Mutating a minibinder against a bacterial FAS1 domain-containing protein

Target sequence: MVPTDELKKVLTYHVVAGEIPASKVVKMDSANTVEGSSLRIHVEGSKVLIDSATVSKADIKTSNGLIHVIDTVLQPSN

Starting binder, 91 residues: SRARIEAEAEDDGVKFKAELEVDDNGITLEIEFDDGDVIELILKPGMVVLPTVSKKTAKIFLKAVDKLMEKAEKYEEVIANNFNKLLKANQ

Predicted complex (target, then binder):
């Protein structure tokens, strides 16, 4: 895969299609990305994990959606 | 080294400007709409901004990325070096 194709996959994997507040995220098993594949979501104790990343700050409101801050860059497996 | 790439496009009558910056500190994608609204995606070691947006806005993100990648081919080496550095810092 050429570097621009890889960058496109990673960039679009970090955008979730659907405004999803943290209260909904904790009840979900997955979320659809613009890349086309899904993020895995699960809760371990008090931590919310997206794939292998921990949500460090949630529900930052913007004019165009909700932003969550995670501690790790996500990598699409395919 | 650094790459700064800009593109303009339109989706279903919604005009936007997109900017991608790739450097040794990370990757930032910004989309600005005609009404001044801005959406950011930030990929930095230890701090990643993950936007959740309407399906309409998600389509705009995809189109913006496609336009930026068309222009990014001449920055292929800078992108590869800094992207790999970012992914290594992830570990």
């Amino acid at each position: 895969m050429v570097p621009t194709d890889e960058l496109k996959k990673v960039l679009t994997y970090h955008v979730v299609a659907g405004e999803i507040p943290a209260s909904k995220v904790v009840k979900m098993d997955s979320a659809n990305t613009v890349e086309g594949s899904s993020l895995r979501i699960h809760v371990e104790g008090s931590k919310v994990l997206i794939d292998s990343a921990t949500v460090s700050k949630a529900d930052i409101k913007t004019s165009n959606g909700l932003i969550h801050v995670i501690d790790t860059v996500l990598q699409p497996s395919n | 080294s650094r790459a700064r790439i800009e593109a303009e496009a339109e989706d279903d009558g919604v005009k936007f400007k997109a900017e991608l910056e790739v450097d040794d500190n990370g990757i930032t994608l910004e989309i600005e709409f005609d009404d001044g609204d801005v959406i950011e995606l930030i990929l930095k070691p230890g701090m990643v901004v993950l936007p959740t947006v309407s399906k309409k806005t998600a389509k705009i993100f995809l189109k913006a990325v496609d336009k930026l990648m068309e222009k990014a081919e001449k920055y292929e080496e800078v992108i590869a070096n800094n992207f790999n550095k970012l992914l290594k810092a992830n570990q």

The site has two parts. Binder strand 5 pairs with the target's backbone at Leu66, His68 and Ile70, and with its loop at Val16 and Gly18. The binder's two helices cover a largely nonpolar helical surface that includes target Pro3, Leu7, Val10 and Leu11. All structures and outcomes here are computed, so real binding may differ. Each step mutates the baseline, the best design so far.

Step 1. L62M changes a leucine in binder helix 1 that rests on target Val34. The predicted effect is neutral. Methionine keeps that contact and reaches target Thr12, so a longer, flexible chain seems to fit without adding much.

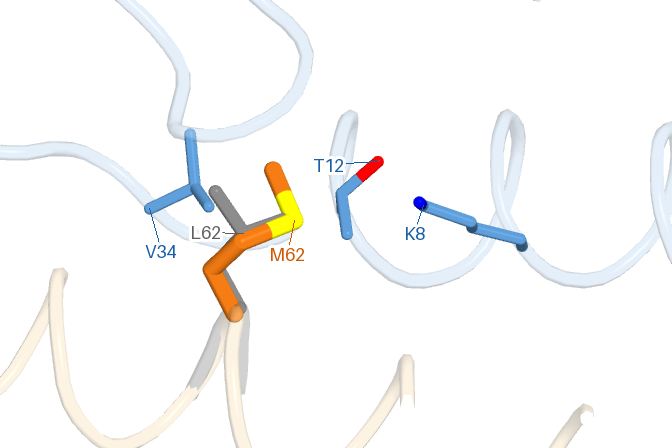
L62M near target Lys8, Thr12 and Val34, with the old side chain gray, the new one orange and target residues blue. Here and below, any dashes link polar atoms that lie close in one sampled model; a bond that most other predictions lack is treated as absent in the text.

Step 2. F33G + T52Y alters binder Phe33, which grazes target Asn64 from strand 3, and Thr52, which lies against target Val16 and Glu19 and hydrogen-bonds to the backbone of Ile20 and Leu66. The pair scores below the baseline. Tyrosine reaches target His68 but loses the side-chain hydrogen bonds, while glycine makes no steady contact. Crowding by the new ring or a loosened binder sheet could be responsible.

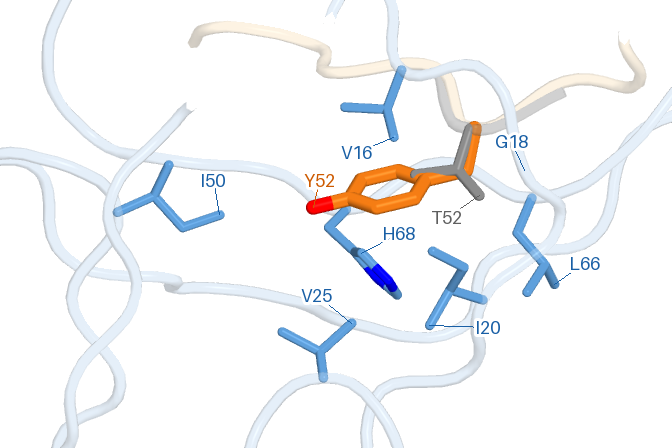
T52Y among target Val16, Ile20, Leu66 and His68.

Step 3. L41F replaces a strand 4 leucine that touches target Leu11 and His14. The design scores level with the baseline. Phenylalanine meets target Val15 instead, and binder Phe61 picks up Leu11, apparently an even exchange of nonpolar contacts.

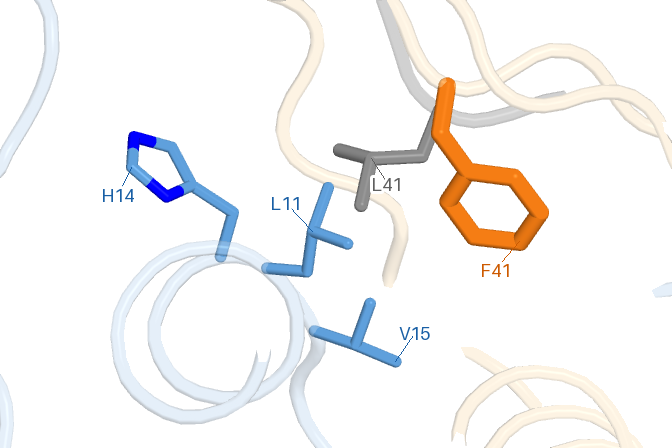
L41F beside target Leu11, His14 and Val15.

Step 4. L50P acts on strand 5, where binder Leu50 touches target Val16 and pairs with the His68 backbone. Predicted affinity hardly moves. Proline, which has no amide hydrogen, loses that pairing and settles against target His14. New packing by binder Val49 and Val53 may compensate.

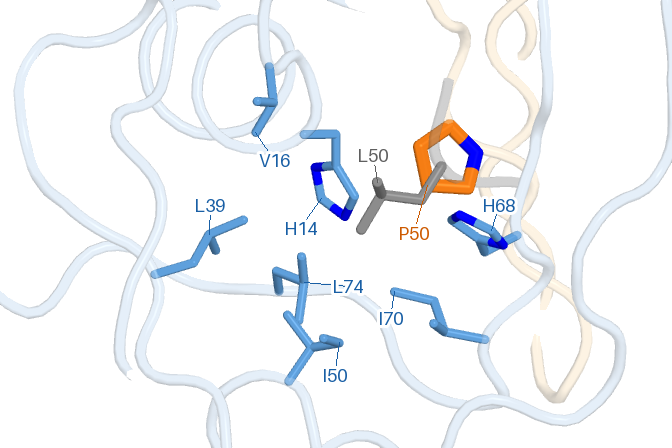
L50P near target His14, Val16 and His68.

Step 5. I79V shortens a helix 2 residue in contact with target Leu7. No real change is predicted. Valine only brushes Leu7, suggesting that little depends on the extra carbon.

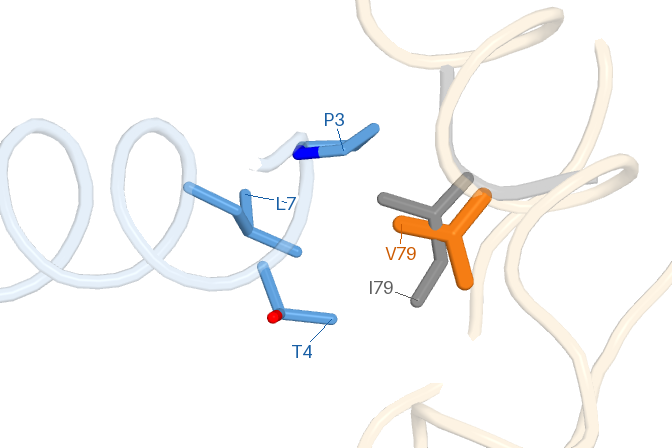
I79V facing target Pro3, Thr4 and Leu7.

Step 6. I39L + L43H changes two strand 4 residues: binder Ile39 meets target Asn64, and Leu43 meets His14. The pair matches the baseline in silico. Leucine eases away from Asn64, while histidine touches target Leu11 and His14. Binder Leu41 loses His14, so the packing seems merely redistributed.

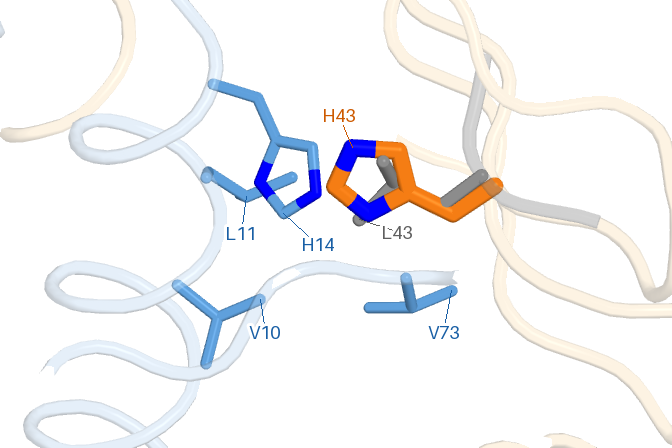
L43H near target Val10, Leu11, His14 and Val73.

Step 7. D37H + L41K replaces binder Asp37, in marginal contact with target Ser63 and Asn64, and Leu41, which sits on Leu11 and His14. This is expected to reduce affinity. Histidine stays peripheral. Lysine keeps the leucine's partners, adds target Val15 and hydrogen-bonds to the His14 backbone. Burying its charge among nonpolar groups may cost more than that bond repays, though neither mutation is tested alone.

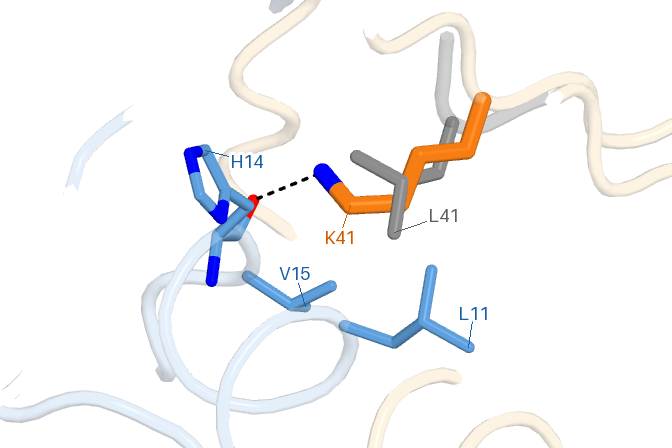
L41K against target Leu11, His14 and Val15.

Step 8. I39L + F83L changes binder Ile39, on target Asn64, and Phe83, which covers target Glu6, Leu7 and Val10 from helix 2. The result is a predicted gain, and both mutations enter the baseline. Leu39 only skims Asn64, Leu83 keeps the ring's partners, and binder Leu29, Pro51 and Thr52 gain packing on target Leu11, Ile67 and Ile20, respectively. The smaller residue at 83 may let the surfaces settle together. I39L brings no gain in step 6, which hints at F83L without isolating it.

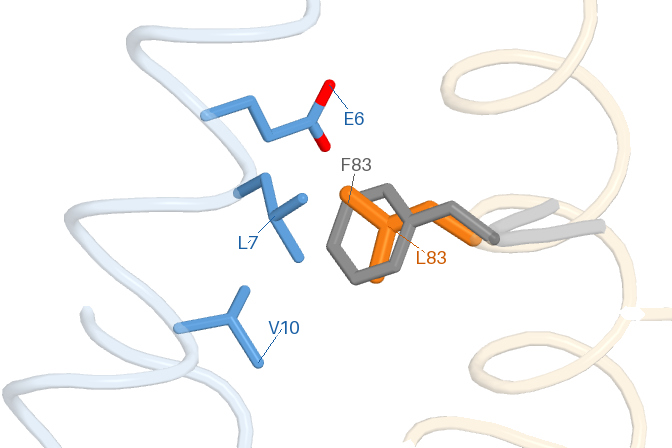
F83L over target Glu6, Leu7 and Val10.

Step 9. L39F + L50A mutates binder Leu39, at the fringe of target Asn64, and Leu50, which now touches target Ile50 while pairing with His68. The design underperforms in silico. Alanine keeps the backbone bond but loses the packing, and phenylalanine only grazes target Val15 and Asn64. A gap at 50 or an awkward ring at 39 could explain the result.

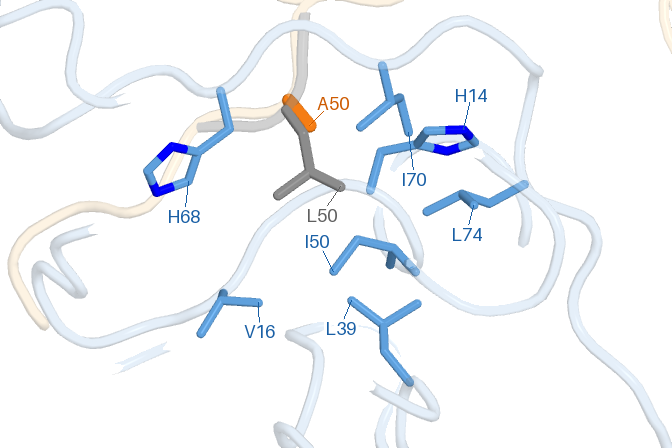
L50A near target Leu39, Ile50 and His68.

Step 10. G46N + A80K alters a binder loop glycine that skirts target Ile70 and Asp71, and a helix 2 alanine on target Pro3. The predicted effect is negligible. Both new residues keep the same neighbors, probably with their polar ends in solvent.

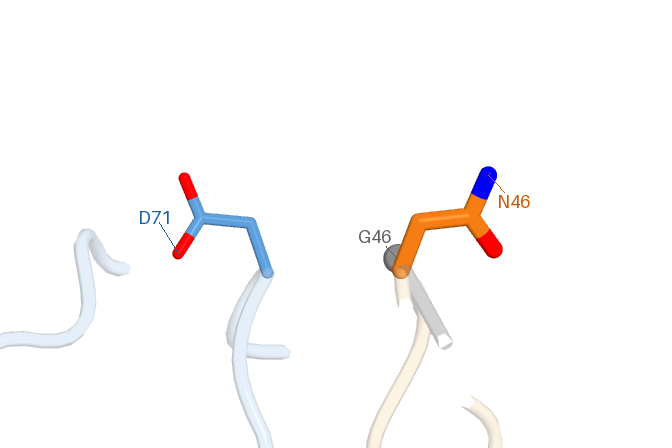
G46N beside target Asp71.

Step 11. L20I + K44Y changes binder Leu20 in strand 2, loosely touching target Leu7 and Leu11, and Lys44 in strand 4, loosely touching Val73. The pair scores alongside the baseline. Isoleucine packs more fully on both leucines and tyrosine stays marginal. Binder Pro51 loses target Ile67, perhaps offsetting the new packing.

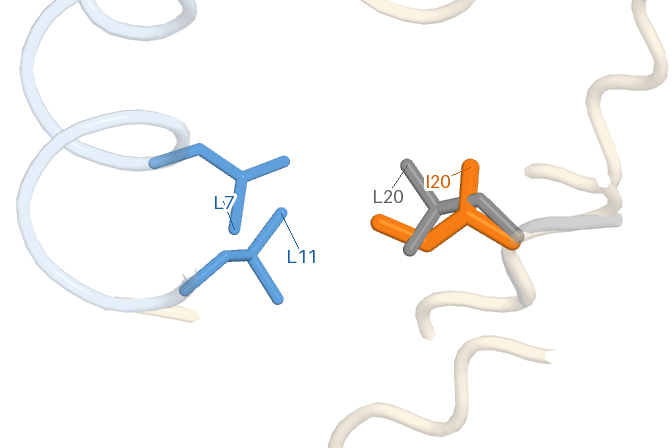
L20I facing target Leu7 and Leu11.

Step 12. V38D replaces a strand 4 valine with little contact to target Ser63 and Asn64. Modelled affinity holds steady. The aspartate's backbone hydrogen-bonds to Asn64, while binder Leu29 loses target Leu11. This edge position appears to tolerate charge.

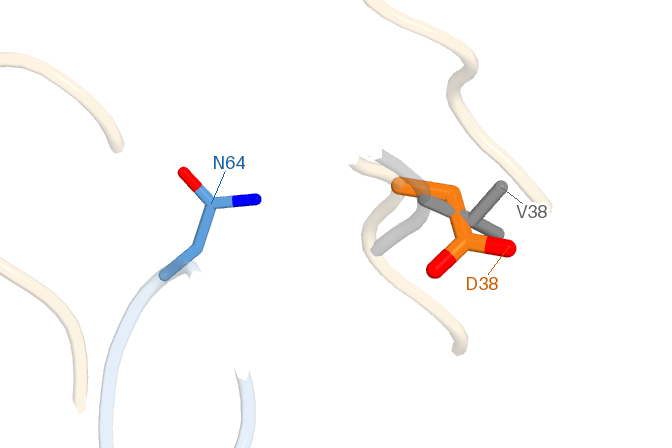
V38D next to target Asn64.

Step 13. L43M changes the binder leucine resting on target His14. Neither gain nor loss is predicted. Methionine also spreads over target Val10, Leu11 and Val73, a reminder that broader contact need not improve a design.

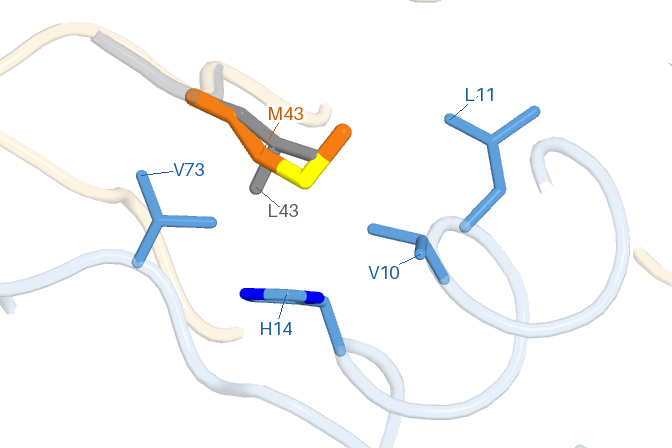
L43M among target Val10, Leu11, His14 and Val73.

Step 14. T52L removes the hydroxyl of binder Thr52, which bonds to the backbone of target Ile20 and Leu66 and packs against Val16, Glu19 and Ile20. The design ties with the baseline in silico. Leucine keeps the main-chain pairing with Leu66 and reaches target Ile67 and His68. Packing may replace the lost hydrogen bonds, so their loss alone is unlikely to explain step 2.

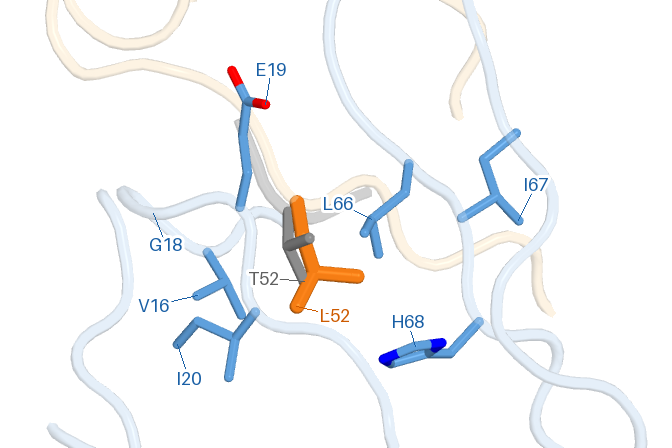
T52L near target Val16, Ile20, Leu66, Ile67 and His68.

Step 15. V49D puts a charge in strand 5, where binder Val49 lies against target Ile67. It scores above the baseline and is carried forward. Aspartate still touches Ile67, binder Leu50 gains packing on target His68, and Pro51 loses Ile67. No new salt bridge or hydrogen bond appears, so the contacts leave this result largely unexplained.

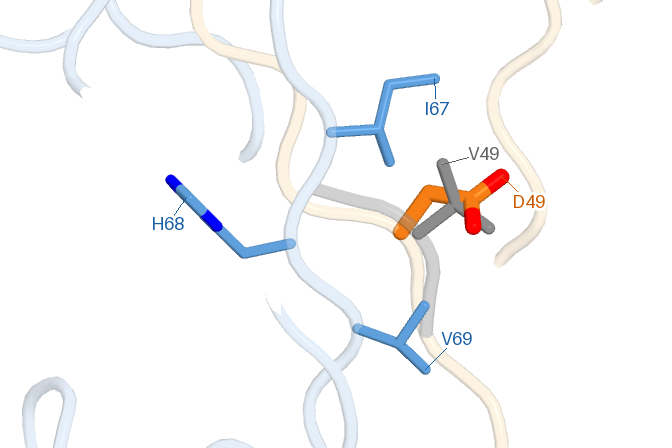
V49D alongside target Ile67, His68 and Val69.

Step 16. L62K changes the helix 1 leucine on target Val34. Predicted affinity is essentially unchanged. Lysine keeps the contact, presumably through its hydrocarbon stem; like methionine in step 1, it offers enough nonpolar surface.

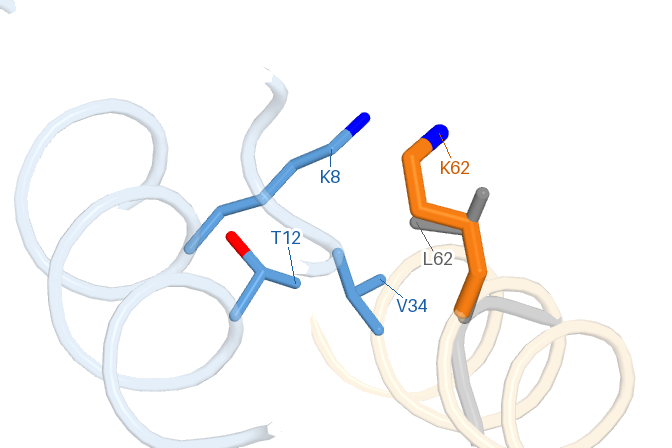
L62K near target Lys8, Thr12 and Val34.

Step 17. L39Y + F61V replaces binder Leu39, now resting on target Asn64, and Phe61, which spans target Leu11, Thr12 and Val15 from helix 1. The predicted effect is negative. Tyrosine keeps Asn64, but valine retains only a faint touch on Val15. Uncovering this patch is a plausible cause, although a ring at 39 also accompanies the loss in step 9.

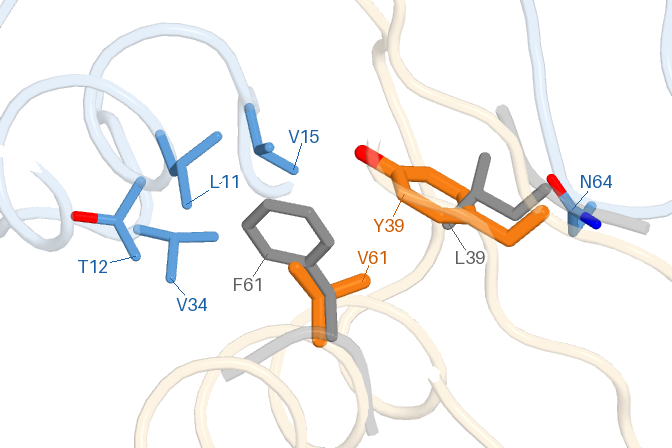
F61V and L39Y with target Leu11, Thr12, Val15 and Asn64.

Step 18. V48H changes a strand 5 valine that pairs with the target Ile70 backbone and nestles against Ile70, Thr72 and Val73. The outcome is a predicted loss. Histidine keeps all of these, adds target Asp71 and hydrogen-bonds to the Val73 backbone. The larger polar ring may be costly to bury where valine fits.

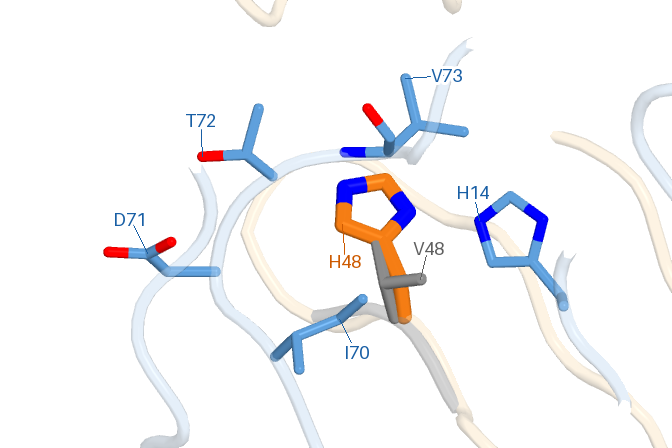
V48H among target Ile70, Asp71, Thr72 and Val73.

Step 19. N90Q lengthens a helix 2 asparagine that touches target Thr72 and Val73 and hydrogen-bonds to the Val73 backbone. The design scores about the same as the baseline. Glutamine reproduces these interactions, so either amide seems to serve.

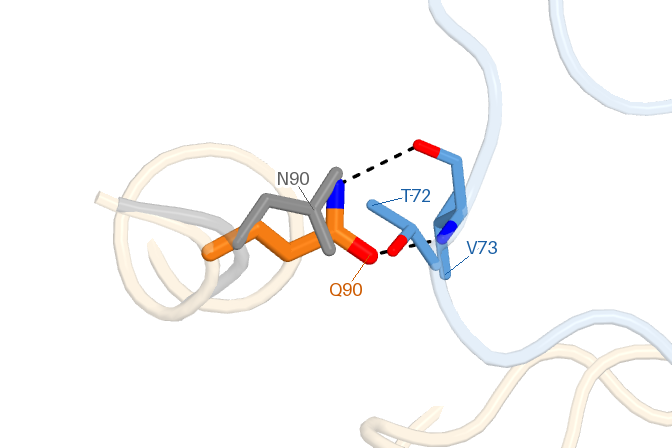
N90Q beside target Thr72 and Val73.

The best design is the baseline from step 15, carrying I39L + V49D + F83L. It scores far above the starting binder, and its interface is predicted with confidence.

Final binder: SRARIEAEAEDDGVKFKAELEVDDNGITLEIEFDDGDVLELILKPGMVDLPTVSKKTAKIFLKAVDKLMEKAEKYEEVIANNLNKLLKANQ

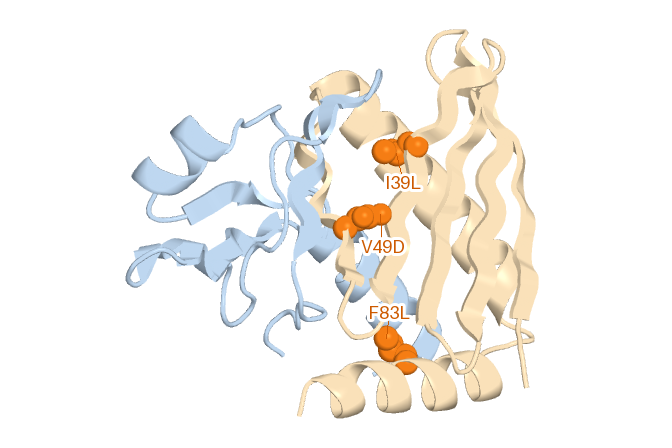
The final complex, with the target pale blue, the binder pale orange and side chains that differ from the start as orange spheres.

For this target, the predictions favor a binder strand, residues 48 to 53, that pairs with the target backbone at Ile70, His68, Leu66, Val16 and Gly18. Along it they favor compact, nonpolar valine at 48, aspartate over valine at 49, leucine at 50 (proline is tolerated), and threonine or leucine at 52.

On the target's helical face, they favor nonpolar cover from the binder: leucine or phenylalanine at 41, phenylalanine at 61, and leucine at 83, the last supported only together with Leu39. Binder Met69 on target Leu7 and the salt bridge from binder Asp66 to target Lys8 are present at both start and finish, but untested. Binder positions 38, 43, 46, 62, 79, 80 and 90 accept the alternatives tried.

The clearest thing to avoid is histidine at binder position 48. Evidence from paired mutations also cautions against lysine at 41, rings at 39, tyrosine at 52, and shrinking 33, 50 or 61 to a very small side chain. Extra contacts or hydrogen bonds do not by themselves raise predicted affinity here.